Tuning a minibinder against a Salinibacter DUF1788 domain-containing protein

Target, the DUF1788 domain-containing protein from Salinibacter: MLDDLFPILADPDFQKPGSGLMSFPAYVYVYPPDEEYAFREALPQLQERLRRPNVGQNSLAVNIYDALVEHLEEKTLGGRPLLDRILEQEEQDPEKVDRQVKRHARSEEFVEQVASRFSAFAQEEGGLDRSYVFVHGWGEVHPYLRASQFLDLMEPHLRGYKVVLFYPGTYDNGEFRLFGELSSGNVYRASCLNERLEA

Starting minibinder: MSEERKELRKRLKELEKEAAKYVKENAKDKEEAEEGILNLLRFFGAAKLLDPEKMKKILDNPEKFIKLPSNYKYSLAGLLAIRKL

Computed backbone of the complex, before any changes:
Amino acid sequence: MLDDLFPILADPDFQKPGSGLMSFPAYVYVYPPDEEYAFREALPQLQERLRRPNVGQNSLAVNIYDALVEHLEEKTLGGRPLLDRILEQEEQDPEKVDRQVKRHARSEEFVEQVASRFSAFAQEEGGLDRSYVFVHGWGEVHPYLRASQFLDLMEPHLRGYKVVLFYPGTYDNGEFRLFGELSSGNVYRASCLNERLEA
Amino acid sequence: MSEERKELRKRLKELEKEAAKYVKENAKDKEEAEEGILNLLRFFGAAKLLDPEKMKKILDNPEKFIKLPSNYKYSLAGLLAIRKL
Repeated sequence: MLDDLFPILADPDFQKPGSGLMSFPAYVYVYPPDEEYAFREALPQLQERLRRPNVGQNSLAVNIYDALVEHLEEKTLGGRPLLDRILEQEEQDPEKVDRQVKRHARSEEFVEQVASRFSAFAQEEGGLDRSYVFVHGWGEVHPYLRASQFLDLMEPHLRGYKVVLFYPGTYDNGEFRLFGELSSGNVYRASCLNERLEA
Repeated sequence: MSEERKELRKRLKELEKEAAKYVKENAKDKEEAEEGILNLLRFFGAAKLLDPEKMKKILDNPEKFIKLPSNYKYSLAGLLAIRKL
């Protein structure tokens, strides 16, 4: 799994800043939802192949759900973790908890924290044109943050490195779908890498 | 995070891999397998936020929690409400 993606990501012409279809440095790779755990085993192997000296590409893999949880655990309100404060309301008002988690997942503070992590990685690991950011965990973070919303929020923060969203589901006519549960009408400019795999 | 919590999260991660294998082997078609995997992601995503006592309950009797009829379609808030069990 992901062996077909390696030649695309290893190509020096693809790695150049501004080499994307629309100058927007975000891409999507789609895989079947039932292959999630095979994907998670394959991603570190892809990263290792890219790091080999003959390719020389560094990458950061981020599970966006884990990033959200870490954000909520690290942020404090009144000396207590924000996550704990939100969860205290769960038994009495689960809809309020759902709204609060969605609000924080879509907040400028969370997006800036994630973007800062990407930028710090790219600067430390040999430059923007040699760095990928791989974002996954879209099945876990649903419905608190959709991949299309993430791209919209992240667009002003992206700085030359290439972002690949690893998405469990389908991507068709500019829409992301998780199998059986979601239809998104959002239009976005991310290029689908799966389309490059057919001659 | 305590060493106990870290160890319990590690054990939950191993159980998650076993549950995923079970779902793929026992699903009647691709749609059921995909729904089952999504439900596992949501369940274990919530389970790692539980206190250690509830993590131990899951680890001691995984079939009780993984085979719940509700199939874990709830939001994060809904899944965490289950930890009150």

All structures and changes in binding described here are computed predictions, not laboratory measurements.

Step 1. The binder mutations Leu41Asn and Leu79His come out far behind the starting design in the prediction. Leu41, on helix 2, rests against target Glu36, Tyr37 and Glu140, while Leu79, on helix 5, only grazes target Glu90. The variant cannot be placed reliably. Making a well-packed leucine polar is the likelier cause, but neither mutation is tested alone.

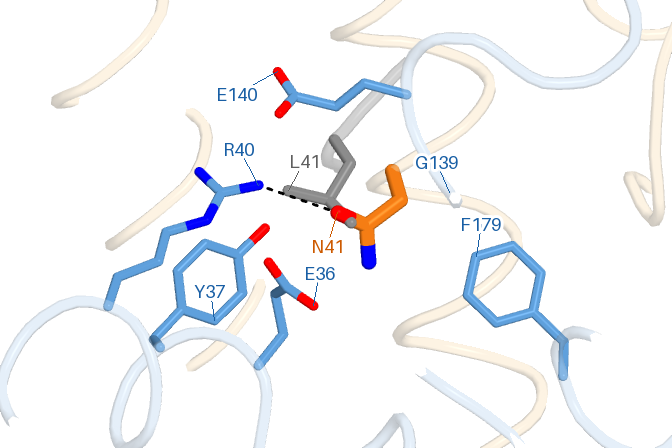
Leu41Asn, with the old side chain in gray, the new one in orange and target residues, including Glu36, Tyr37 and Glu140, in blue. Dashes in these pictures mark polar contacts in a single prediction; the description keeps to bonds found in a majority of the models.

Step 2. With Ala20Val and Lys30Tyr, the modelled interface deteriorates sharply. Ala20, on helix 1, touches target Tyr37, and Lys30, on helix 2, forms a salt bridge with target Asp34. No dependable pose remains. Valine may crowd the ring, and tyrosine lacks the charge for the bridge, so either could be responsible.

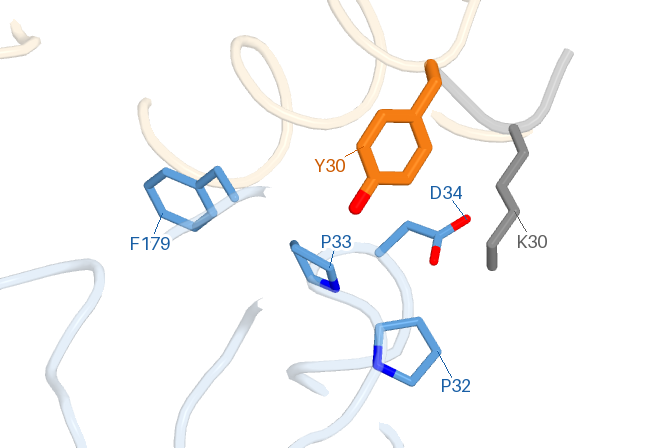
Lys30Tyr beside target Pro32, Pro33, Asp34 and Phe179.

Step 3. Glu34Lys and Gly45Phe, both on helix 2, fall far behind in the prediction. Binder Glu34 lies against target Pro33 and the like-charged Asp34, and the Gly45 backbone hydrogen-bonds to target Tyr65. Lysine ought to suit an acidic neighbour, which casts suspicion on the bulky phenylalanine, though the new pose is too uncertain to tell.

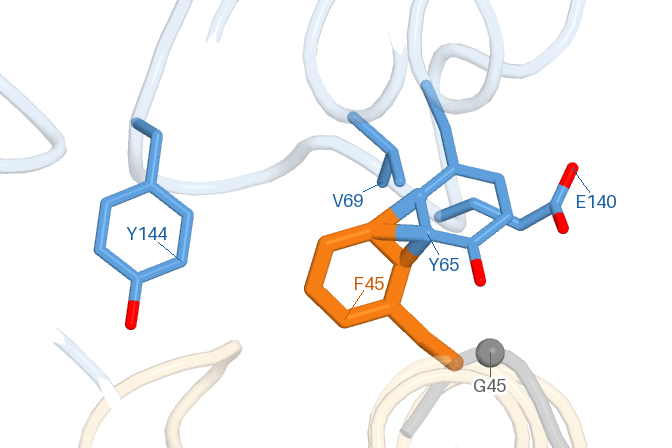
Gly45Phe with target Tyr65, Val69, Glu140 and Tyr144.

Step 4. Arg9Lys, on helix 1, leaves the prediction about level and is not kept. Arginine bridges to target Glu73, whereas the shorter lysine finds no steady partner. Binder Leu49 meanwhile gains contact with target Val69. This bridge appears dispensable.

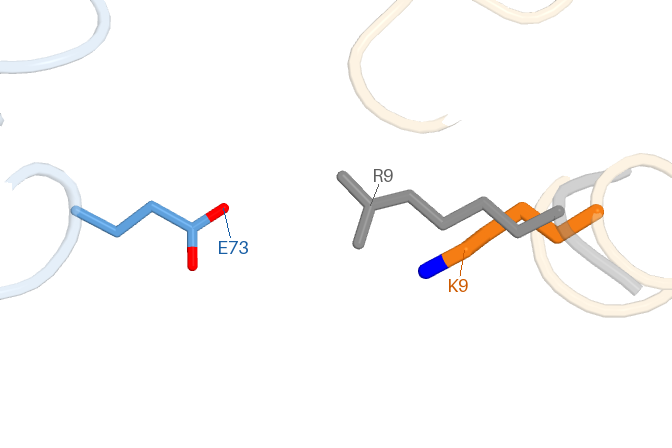
Arg9Lys and target Glu73.

Step 5. Leu80Phe, on helix 5, makes little predicted difference and is set aside. Leucine contacts target Leu87; phenylalanine instead lies against target Glu90 and Glu91, with a backbone hydrogen bond to Glu90. Binder Arg42 also gains a hydrogen bond to the backbone of target His142, without net benefit.

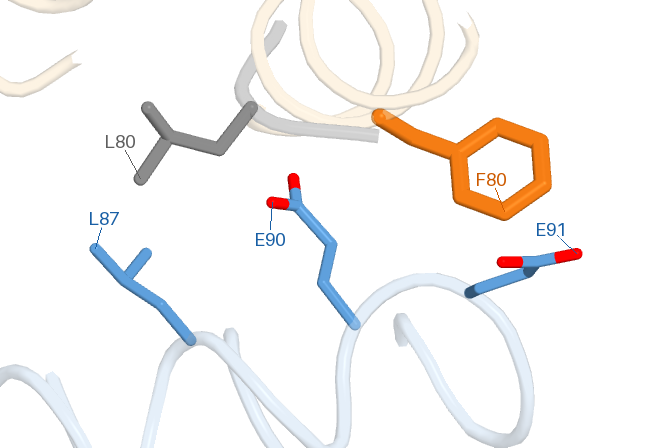
Leu80Phe near target Leu87, Glu90 and Glu91.

Step 6. Pairing Glu16Ile with Lys24Phe on helix 1 makes the modelled interface much worse. Glu16 touches and hydrogen-bonds to target Tyr37, while Lys24 bonds to the backbone of target Asp34 and pairs with target Glu35. Nonpolar side chains cannot make these polar links, which may explain why no convincing pose emerges.

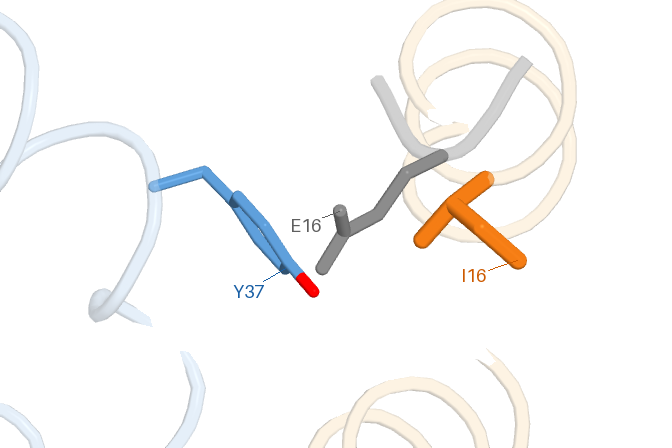
Glu16Ile with target Tyr37, the variant laid onto the earlier design's pose.

Step 7. Lys24Arg with Gly45Tyr comes out far behind in the prediction. The new contacts cannot be read with confidence. Arginine preserves the charge that pairs with target Glu35, but tyrosine adds a ring where the binder backbone meets target Tyr65. Together with step 3, this suggests little room at position 45, although neither step isolates it.

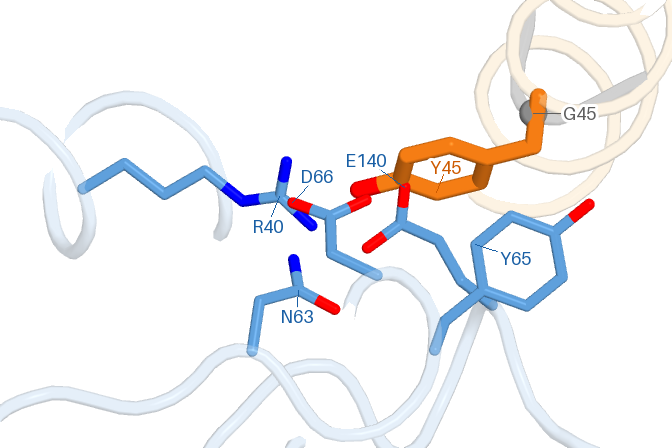
Gly45Tyr laid onto the earlier design's pose, with target residues including Tyr65, Asp66 and Glu140.

Step 8. Ile37Arg alone causes the modelled interface to deteriorate severely. This helix 2 isoleucine nestles against target Asp34 and Tyr37, and the arginine variant has no reliable placement. Despite the nearby acid, the site seems to need compact nonpolar packing.

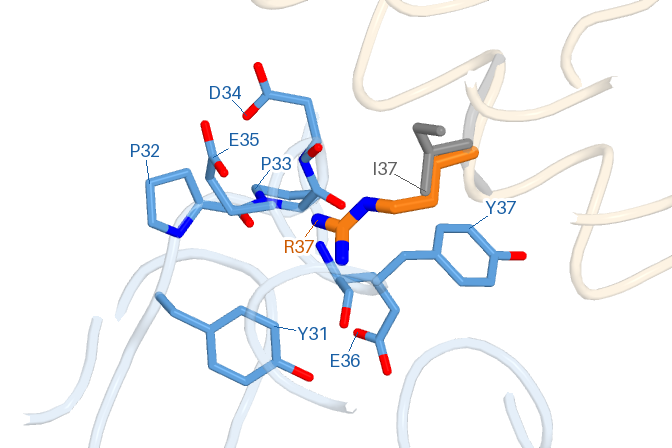
Ile37Arg laid onto the earlier design's pose, beside target Tyr31 through Tyr37.

Step 9. Ala77Phe, in a binder loop, roughly ties in the prediction. Alanine touches target Val97; phenylalanine reaches target Tyr65, Val69 and Leu83 in a shifted pose. The binder loses its Arg9 salt bridge and Gly45 hydrogen bond, perhaps cancelling the added packing. The starting design is still the running best.

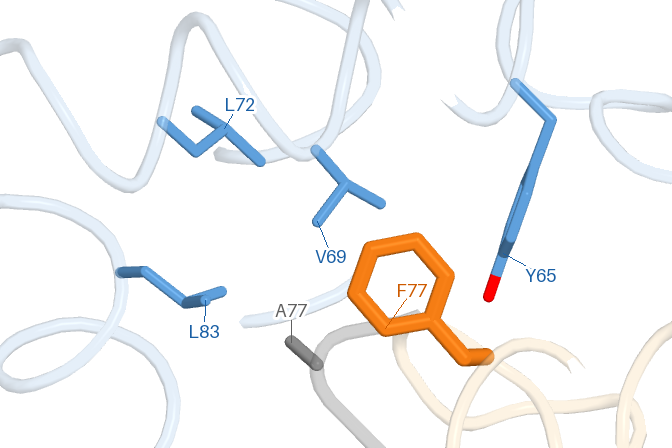
Ala77Phe with target Tyr65, Val69, Leu72 and Leu83, the old binder laid onto the new pose.

Step 10. Leu79Asn comes out ahead in the prediction and becomes the running best. Both side chains merely brush target Glu90, so local contacts do not explain the gain. Elsewhere, binder Arg42 bonds to the backbone of target His142 and the Arg9 bridge is lost, but both changes also occur in step 9 without benefit.

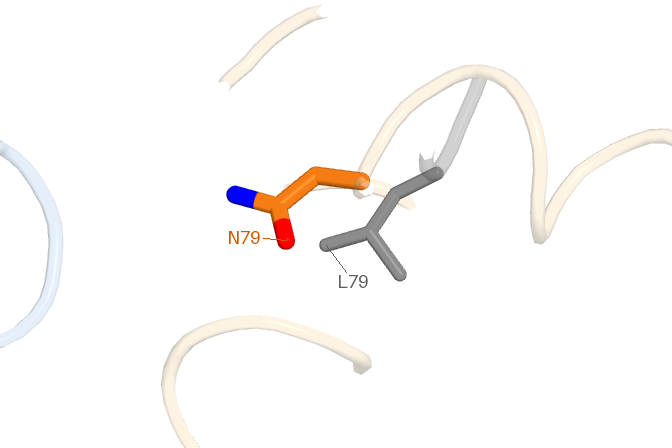
Leu79Asn, with no target residue close enough to be drawn.

Step 11. Adding Glu34Ala to the new running best leaves the modelled interface about as good, and the mutation is dropped. Alanine keeps the contacts with target Pro33 and Asp34 and adds target Phe179. Binder Glu31 and Leu80 pick up target Phe179 and Pro94, respectively. The negative charge beside Asp34 apparently costs little.

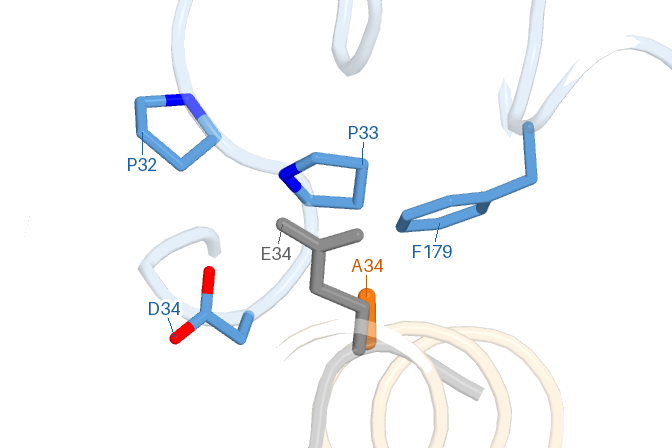
Glu34Ala among target Pro32, Pro33, Asp34 and Phe179.

Step 12. The loop mutation Ser75Asn draws level in the prediction and is not retained. Serine skims target Tyr144, while asparagine has no lasting contact. The pose shifts, bringing binder Arg9, Lys48 and Arg83 to target Glu73, Tyr65 and Glu90, respectively, for no overall gain.

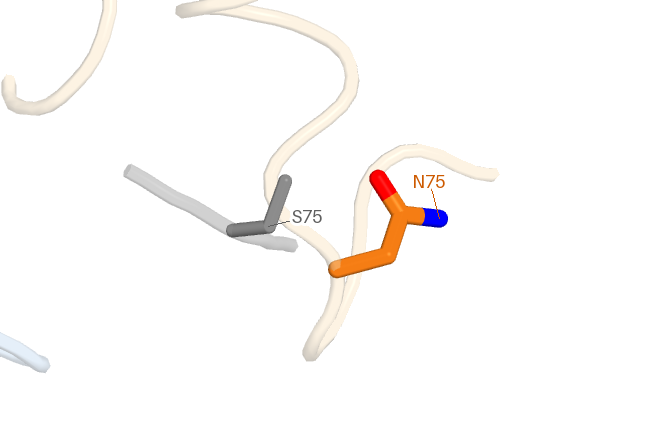
Ser75Asn, the old binder laid onto the new pose, with no target residue near enough to be drawn.

Step 13. Leu38Trp, on helix 2, comes out neither ahead nor behind in the prediction, so leucine stays. Leucine contacts target Pro33 and Phe179; tryptophan spreads over target Gly139, His142, Leu178 and Phe179. The larger ring seems to fit without helping.

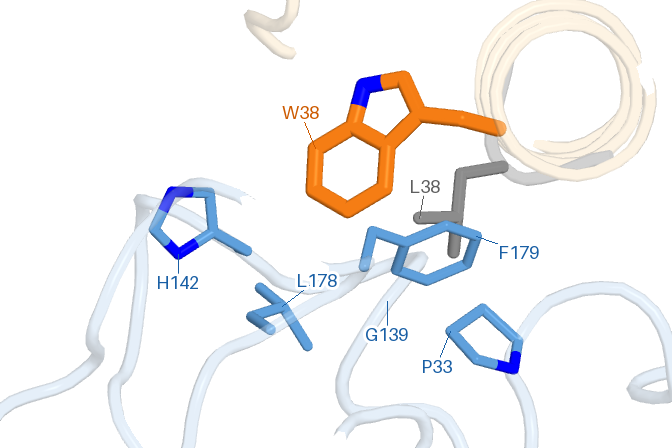
Leu38Trp with target Pro33, Gly139, His142, Leu178 and Phe179.

Step 14. The prediction is essentially unchanged by Ala81Gly, on helix 5, and alanine is retained. Neither residue holds a steady target contact in this background, consistent with the methyl group mattering little.

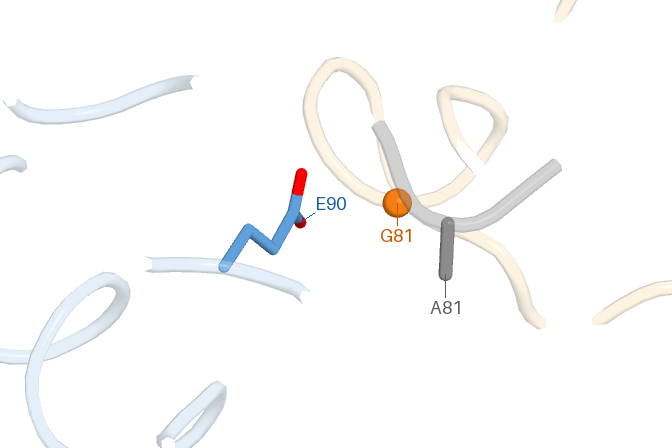
Ala81Gly and target Glu90.

Step 15. With Leu40Val and Leu80Val, the modelled interface improves, and both join the running best. Position 40, on helix 2, grazes target Tyr37 before and after, while position 80 eases away from target Glu90. Binder Arg9 regains target Glu73 and binder Lys48 settles against target Tyr65, although binder Leu76 loses its backbone bond to target Tyr144. Smaller side chains may let the binder seat better, but neither mutation can be credited alone.

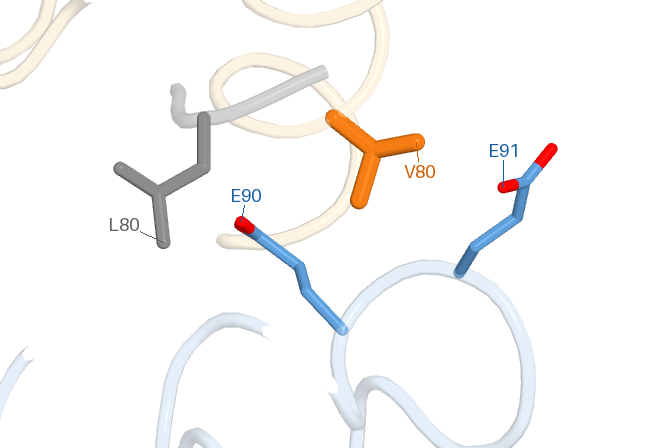
Leu80Val with target Glu90 and Glu91, the old binder laid onto the new pose.

Step 16. Leu38Ile moves ahead of the running best in the prediction and is kept. Isoleucine holds on to target Pro33 and Phe179 but gives up Leu178. Binder Arg5 and Glu16 gain salt bridges to target Glu73 and Arg40, respectively, and binder Val40 now rests on target Tyr37, while binder Lys24 loses its links to target Asp34. Since tryptophan brings no gain here, shape may matter more than size.

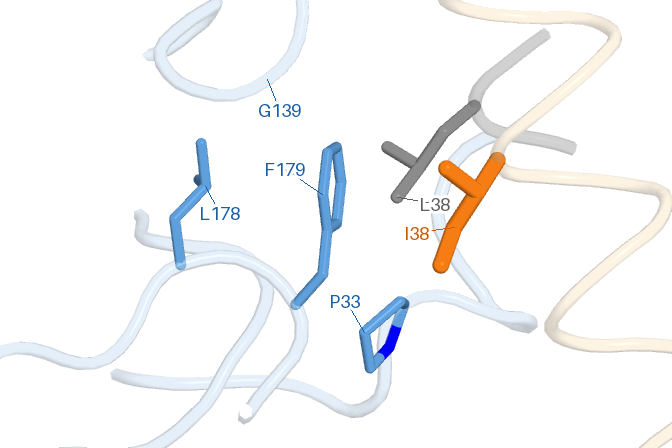
Leu38Ile beside target Pro33, Gly139, Leu178 and Phe179.

The overall best design carries Leu38Ile, Leu40Val, Leu79Asn and Leu80Val. It comes out far ahead of the start in the prediction, with a confidently modelled interface.

Final sequence: MSEERKELRKRLKELEKEAAKYVKENAKDKEEAEEGIINVLRFFGAAKLLDPEKMKKILDNPEKFIKLPSNYKYSLAGNVAIRKL

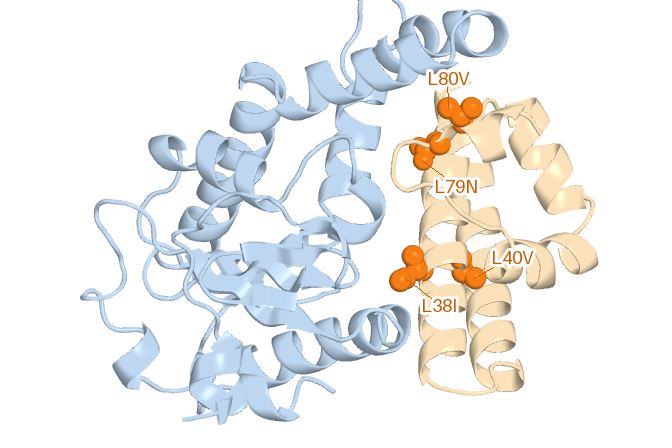
The whole final complex, with the target in pale blue, the binder in pale orange and side chains that differ from the start as orange spheres.

Against this target, the predictions favor aliphatic side chains along binder helix 2. Ile37, Ile38, Val40 and Leu41 cover the target patch around Pro33, Tyr37 and Phe179, with small residues alongside: Ala20 against target Tyr37 and Gly45 against target Tyr65. On helix 5, they favor asparagine at position 79, which hydrogen-bonds to target Tyr144 in the final model, and Val80 in combination with Val40.

Polar contacts surround this core. Binder Arg5, Lys30, Lys48, Lys54 and Arg83 pair with target acids, Arg42 bonds to the target backbone at Gly139, Glu140 and His142, and Glu16 engages target Tyr37 and Arg40.

The clearest thing to avoid is arginine at binder position 37. With less certainty, because the mutations come in pairs, the predictions also disfavor a polar residue at 41, aromatic rings at 45, and replacing the charges at 16, 24 and 30 with hydrophobic groups. Extra aromatic bulk at 38, 77 or 80 is tolerated but brings no predicted gain in binding.